# Nanobody mutations against an Arcobacteraceae lipocalin-domain protein

Target, a lipocalin/cytosolic fatty-acid binding domain-containing protein: MVITQTPYVLAKAPAPVNYLNAKQFSGLWYEIARTYNDFEKDCVGSTVEYKHVEPLKYEIINKCFKNTFDGKIIEYNGTAKPSNGKDMSEIDMTYFWVFTKEYRIINLDENYEWAVVSDIDMKTLWIINRKPFMKKEKLDNIVASLDKHMDTSKLIYTPHKKKED

Starting nanobody: QVQLVESGGGSVQAGGSLRLSCAASGSDFDRIVMGWYRQAPGKQRELVAAILFTGETKYADFVKGRFTISRDNAKNTVYLQMNSLKPEDTAVYYCKAYVFYYDDDSRGQDYWGQGTQVTVSS

This is the structural model for those sequences.
């Protein structure tokens, strides 16, 4: 019998990226993968849009379809402001009037084509991409980089409509 | 459309208790955020408490453990149990809901009840 340890003890998220250009990060992102969360339990086709409305503020629009791509749209909106007072690499996201939680951009493509966002405890995490699909090699590399921080077998891969639909 | 009806307000002596209720109707409630705001004369409306469909709660600092928000999904109702009431708690209390499950006519938005008066005498 092989006794395997949990890949690691629950630990804080990696440091946020050293620099994040708020304008370049803004716009629409497709969710590629996530950890479980109650808000997305029945979501397909999830997206997040960051609207850069002030130098240190995003308005956020989250959307998905309930259960199937023909399902009703689930939408919830929030705001993001820097938790570090400087840039959006660490952000306080506020939803539903008063519910605020801190998140980090812990990995970011040099061309802003994909990113990894997590809370500070690595309990909630998203891999996001400018397109609804990501090449398998790229995705595998991103997931491998997370193995030292979390149990990546728990990632949920988000369905999206095929490109020509 | 979501309709909110508050009840349970009234007059009470300082140190007393009241329980406010807010019944929600008209929409799918598996994805609703509910809460209580209050407004005293001449003041801005302020949050008292909110509760997510997940059960997570948030309280304004002035509550200091005196109030408890809860929800009963079978009755589509949220409650605010208000204990150790002070004259400063005198206000109209409004139920608020956000439904982030929408169609074209009821795009995710805030809904307000009509308000219920709470008066706490010294």

The site combined a hydrophobic target patch (Phe96, Trp97, Val98, Phe99), a strand stretch from Ile73 to Asn77, and nearby residues including Asp38, Phe39, Asp42, Lys63, Lys66 and Lys72. Numbering runs sequentially along each chain, without an antibody scheme. All structures and binding outcomes here were computed, not measured.

## Step 1: Lys58→His and Tyr102→Arg

Lys58→His with Tyr102→Arg likely gave a better binder than the starting design. In CDR2, His58 lay against target Val98 and Phe99, as lysine had. In CDR3, Arg102 kept tyrosine's contacts with target Ile73 and added a salt bridge to Glu75, despite approaching the like-charged Lys63. The charge pair may have helped, but neither mutation was tested alone. This variant became the current lead.

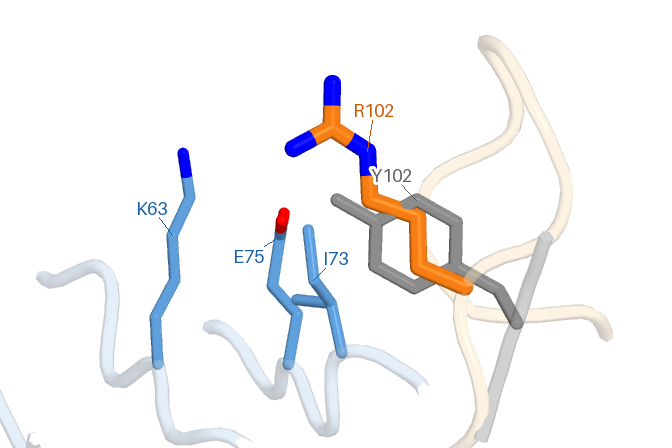
Tyr102→Arg beside target Lys63, Ile73 and Glu75, with the old side chain gray, the new one orange and target residues blue. The close-ups each come from a single predicted structure, whose polar contacts are dashed; the text goes by what most predictions agree on, which may be fewer bonds.

## Step 2: Arg31→His

With Arg31→His introduced, predicted affinity held steady. The CDR1 arginine had formed a salt bridge with target Asp42 and a hydrogen bond to the Phe39 backbone. The shorter, mostly neutral histidine made no lasting contact, suggesting that these interactions were dispensable. The lead was unchanged.

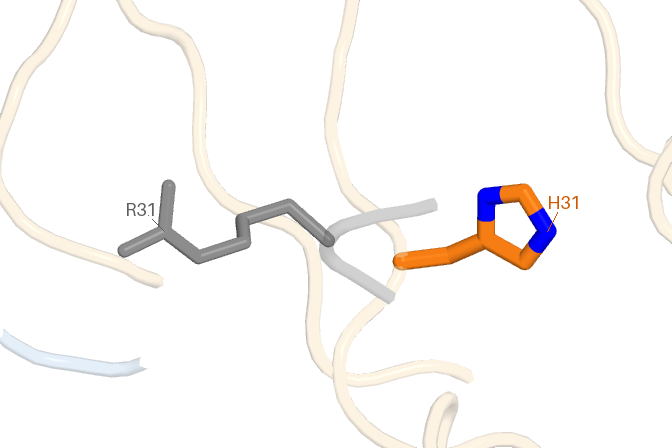
Arg31→His, with the old binder superimposed on the new pose and no target residue near enough to draw.

## Step 3: Asp28→Ser and Gly35→Asp

The affinity of the Asp28→Ser, Gly35→Asp variant probably stayed level with the current lead. Ser28 gave up CDR1's salt bridge to target Lys66, but binder Asp30 formed one instead, perhaps compensating. Gly35 had grazed target Trp97, whereas Asp35 had no stable partner, and binder Val33, Ala50 and Tyr98 lost their packing on that ring. Neither mutation was kept.

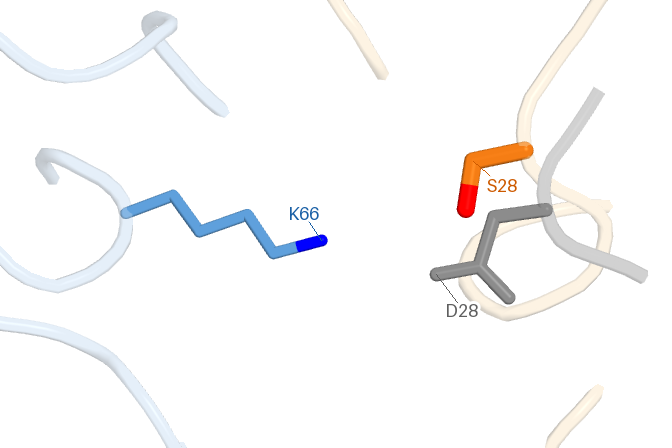
Asp28→Ser shown with target Lys66.

## Step 4: Phe100→Asn

By the model's reckoning, Phe100→Asn bound as well as the current lead. The CDR3 phenylalanine had touched target Phe39, Ile74 and Phe96 and made a backbone hydrogen bond with Glu75. The small, polar asparagine touched only Tyr76, so an aromatic ring appeared unnecessary here. Phe100 stayed for the next step.

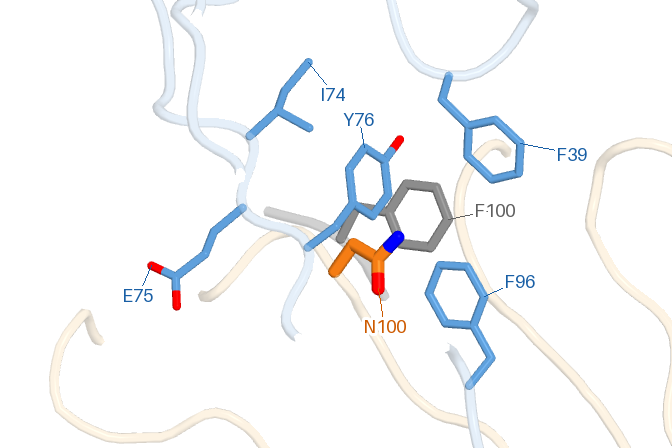
Phe100→Asn among target Phe39, Ile74, Glu75, Tyr76 and Phe96.

## Step 5: Leu52→Gly and Phe100→Glu

When Leu52→Gly and Phe100→Glu were tried, modelled binding dropped sharply. Leu52 in CDR2 had rested against target Phe96 and Phe99, while glycine only brushed Phe99. Glu100, like asparagine before it, contacted only target Tyr76. Losing the leucine's hydrophobic bulk, placing a charge among aromatic rings, or both could have been responsible. The pair was discarded.

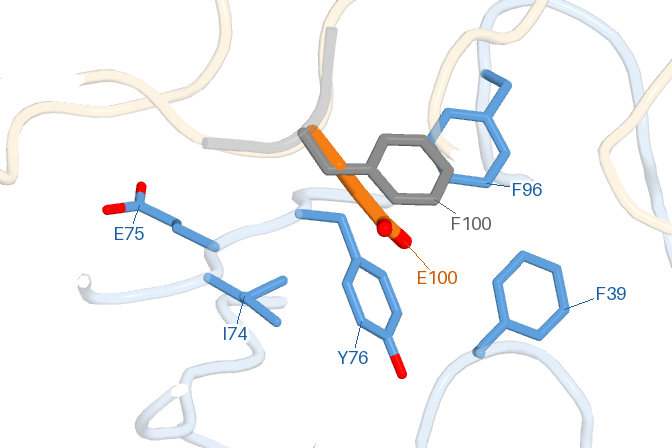
Phe100→Glu among target Phe39, Ile74, Glu75, Tyr76 and Phe96.

## Step 6: Val33→Asp and Arg102→Trp

Val33→Asp with Arg102→Trp likely made a far poorer binder than the current lead. Val33 in CDR1 had sat against target Phe96 and Trp97, an unfavorable setting for a carboxylate, and tryptophan could not reproduce Arg102's salt bridge to target Glu75. The model could not place this variant reliably, so its contacts offered no explanation. Neither mutation was kept.

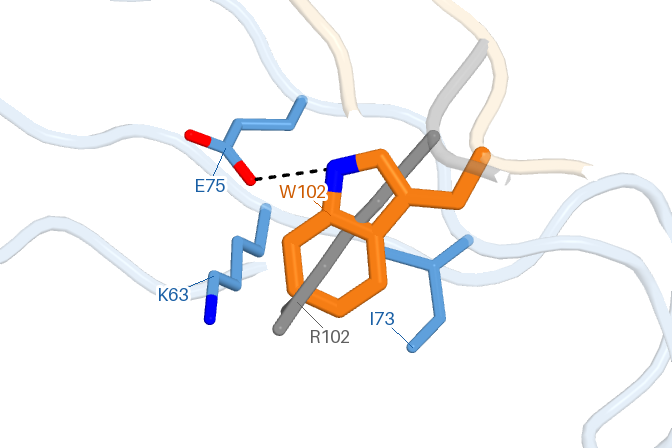
Arg102→Trp shown with target Lys63, Ile73 and Glu75.

## Step 7: Phe53→Tyr and Arg102→Lys

With Phe53→Tyr and Arg102→Lys in place, computed affinity was essentially unchanged. Tyr53 in CDR2 retained contact with target Phe39 but not Asp38. Lys102 kept the positive charge yet engaged neither target Ile73 nor Glu75, which cast doubt on the importance of arginine's salt bridge. The current lead stood.

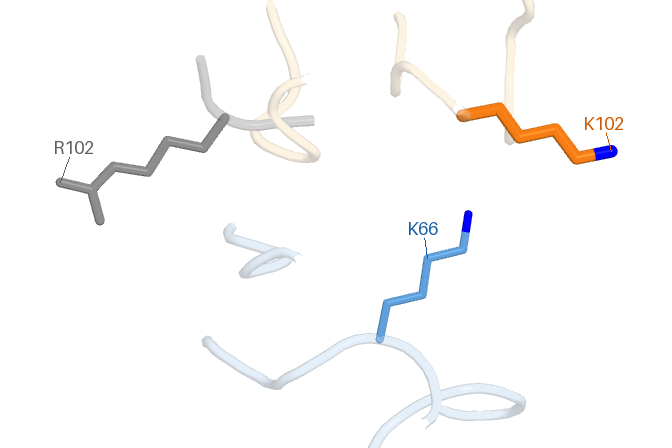
Arg102→Lys shown with target Lys66, with the old binder superimposed on the new pose.

## Step 8: Ile51→Gly and Leu52→Ala

The affinity of the Ile51→Gly, Leu52→Ala variant probably sank below that of the current lead. Binder position 51 only skimmed target Phe99, before and after. Ala52 still reached Phe99 but lost Phe96, again suggesting a need for hydrophobic bulk, although glycine at 51 might also have loosened CDR2. Both mutations were dropped.

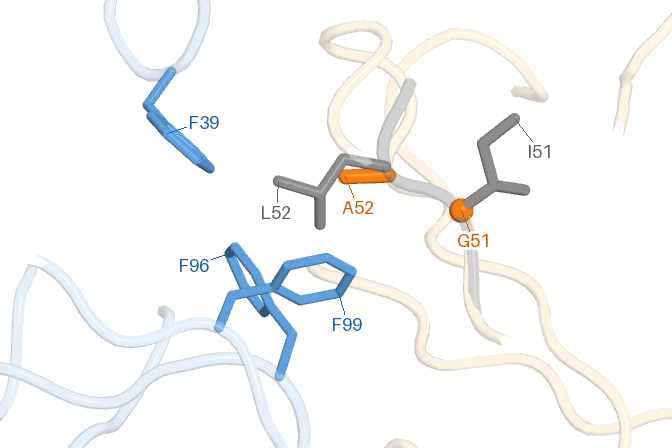
Leu52→Ala and Ile51→Gly near target Phe39, Phe96 and Phe99.

## Step 9: Phe53→Leu

The model judged Phe53→Leu as good a binder as the current lead. Phenylalanine had leaned on target Asp38 and Phe39, whereas leucine held no persistent contact. That packing apparently contributed little, and the lead was unchanged.

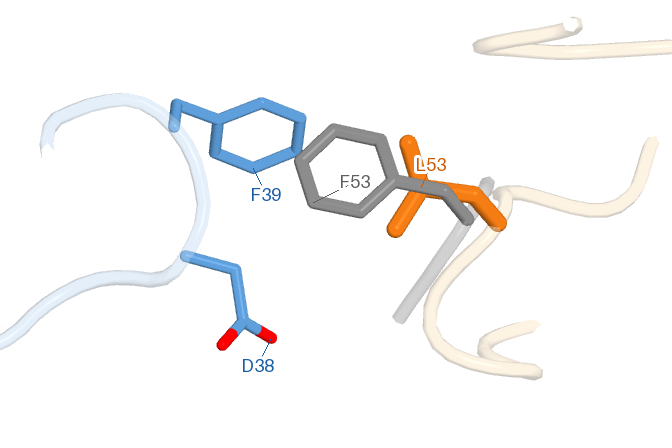
Phe53→Leu beside target Asp38 and Phe39.

## Step 10: Thr57→Ile

Thr57→Ile was tried, and modelled binding held steady. Both side chains at this CDR2 position made only glancing contact with target Phe99, so the added hydrophobicity presumably had little to act on. The mutation was not adopted.

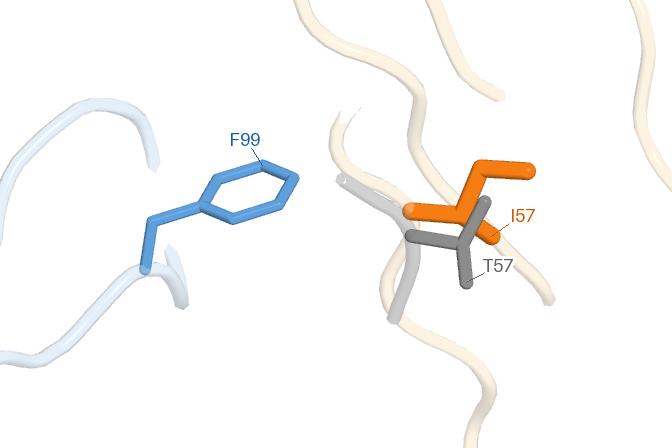
Thr57→Ile near target Phe99.

## Step 11: Ala50→Trp

Ala50→Trp likely yielded a poorer binder than the current lead. The CDR2 alanine had fitted against target Trp97 and Phe99, but tryptophan retained only Phe99. Binder Val33 and Lys96 also lost Trp97, and framework Leu47 lost target Val98. The large indole probably crowded a closely fitted surface, and Ala50 was retained.

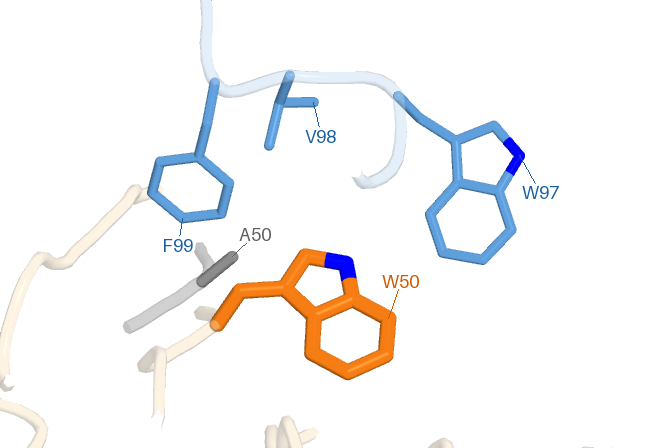
Ala50→Trp beside target Trp97, Val98 and Phe99.

## Step 12: Leu52→Val and Lys96→Trp

With Leu52→Val and Lys96→Trp introduced, predicted affinity fell. Val52 preserved leucine's contacts with target Phe96 and Phe99 and added Phe39. In CDR3, Trp96 met target Trp97 as lysine had, but binder Val33 and Ala50 lost that ring. Crowding was plausible, yet similar losses had been tolerated in step 3, so the contacts did not settle the cause. The pair was discarded.

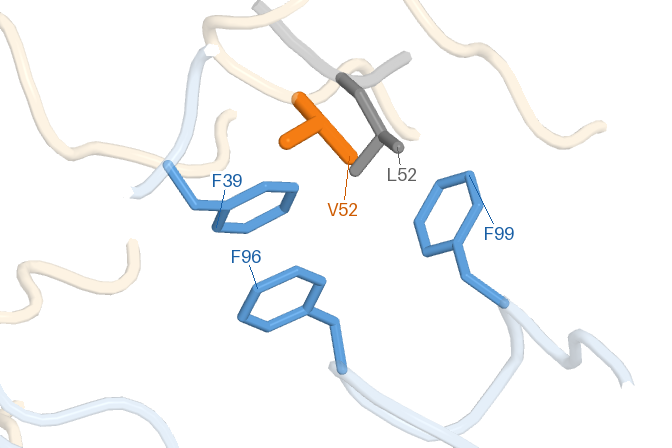
Leu52→Val near target Phe39, Phe96 and Phe99.

## Step 13: Thr57→Leu

The Thr57→Leu variant's affinity probably remained level with the current lead. Like threonine and isoleucine, leucine merely grazed target Phe99, consistent with a peripheral position. Thr57 was retained.

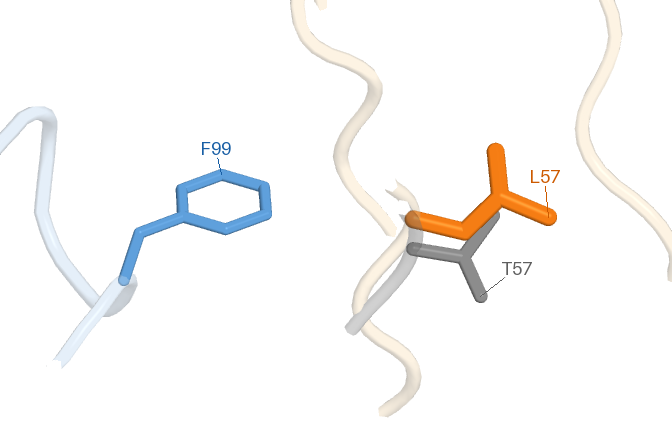
Thr57→Leu near target Phe99.

## Step 14: Thr54→Ser and Arg102→Gly

By the model's reckoning, Thr54→Ser with Arg102→Gly bound more strongly than the current lead. Ser54 in CDR2 touched target Asp38 more lightly than threonine had. Gly102 kept the backbone hydrogen bond to target Ile73 while shedding both the Glu75 salt bridge and the like-charge approach to Lys63. Binder Asp103 gained a salt bridge to target Lys72, and binder Arg107 settled against Ile73. Glycine may have let CDR3 seat better, although its effect was not separated from serine's. This variant became the current lead.

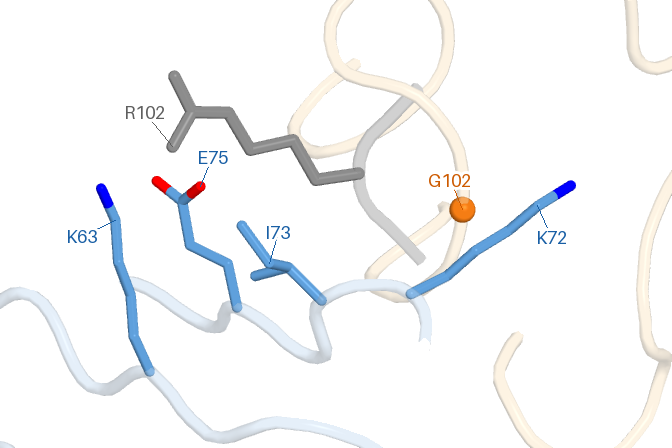
Arg102→Gly shown with target Lys63, Lys72, Ile73 and Glu75.

## Step 15: Phe100→Met

Phe100→Met was tried, and modelled binding rose. Methionine kept the backbone hydrogen bond to target Glu75 and the packing on Tyr76 and Phe96, while giving up Phe39 and Ile74. Binder Tyr98 newly lay against target Tyr76 and hydrogen-bonded to Asn77, including its backbone. The flexible, nonpolar side chain may have made room for these interactions. The mutation was kept.

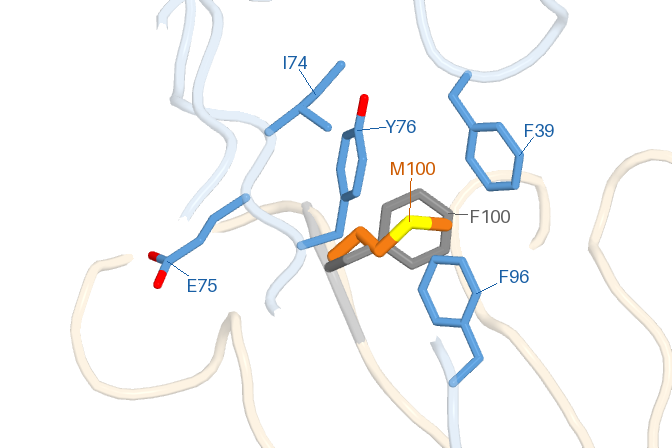
Phe100→Met among target Phe39, Ile74, Glu75, Tyr76 and Phe96.

## Final design

The best design carried Thr54→Ser, Lys58→His, Phe100→Met and Tyr102→Gly. It was predicted to bind far better than the starting nanobody, with a confidently modelled interface.

Final sequence: QVQLVESGGGSVQAGGSLRLSCAASGSDFDRIVMGWYRQAPGKQRELVAAILFSGETHYADFVKGRFTISRDNAKNTVYLQMNSLKPEDTAVYYCKAYVMYGDDDSRGQDYWGQGTQVTVSS

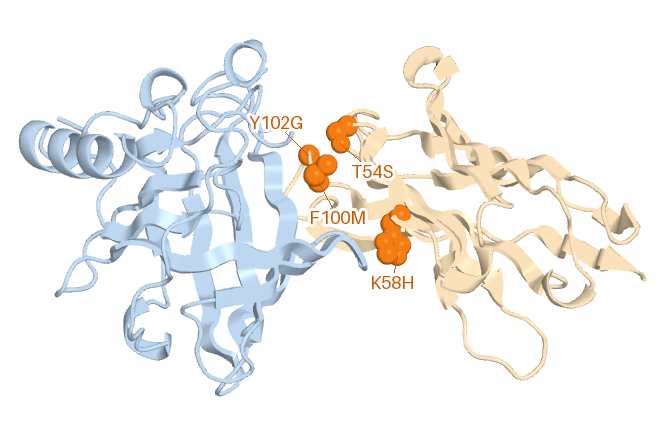
The final complex, with the target pale blue, the binder pale orange and side chains differing from the start as orange spheres.

## What the predictions favored

The predictions favored a close, nonpolar fit over target Phe96 to Phe99, supplied by binder Val33, a small Ala50 and Leu52, with Leu47, His58, Lys96 and Tyr98 alongside. Along the target strand, they favored flexible, hydrophobic Met100, with Tyr98 hydrogen-bonding to target Asn77. Position 102 needed no side chain, and the best design paired binder Asp103 and Arg107 with target Lys72 and Glu75. Binder positions 31, 53 and 57 tolerated the substitutions tried.

The clearest change to avoid was tryptophan at binder position 50. The predictions also disfavored variants that shortened Leu52, introduced Asp33 or Glu100, removed the Ile51 side chain, or placed tryptophan at 96 or 102. Each of these came with another mutation, so their individual costs remained uncertain.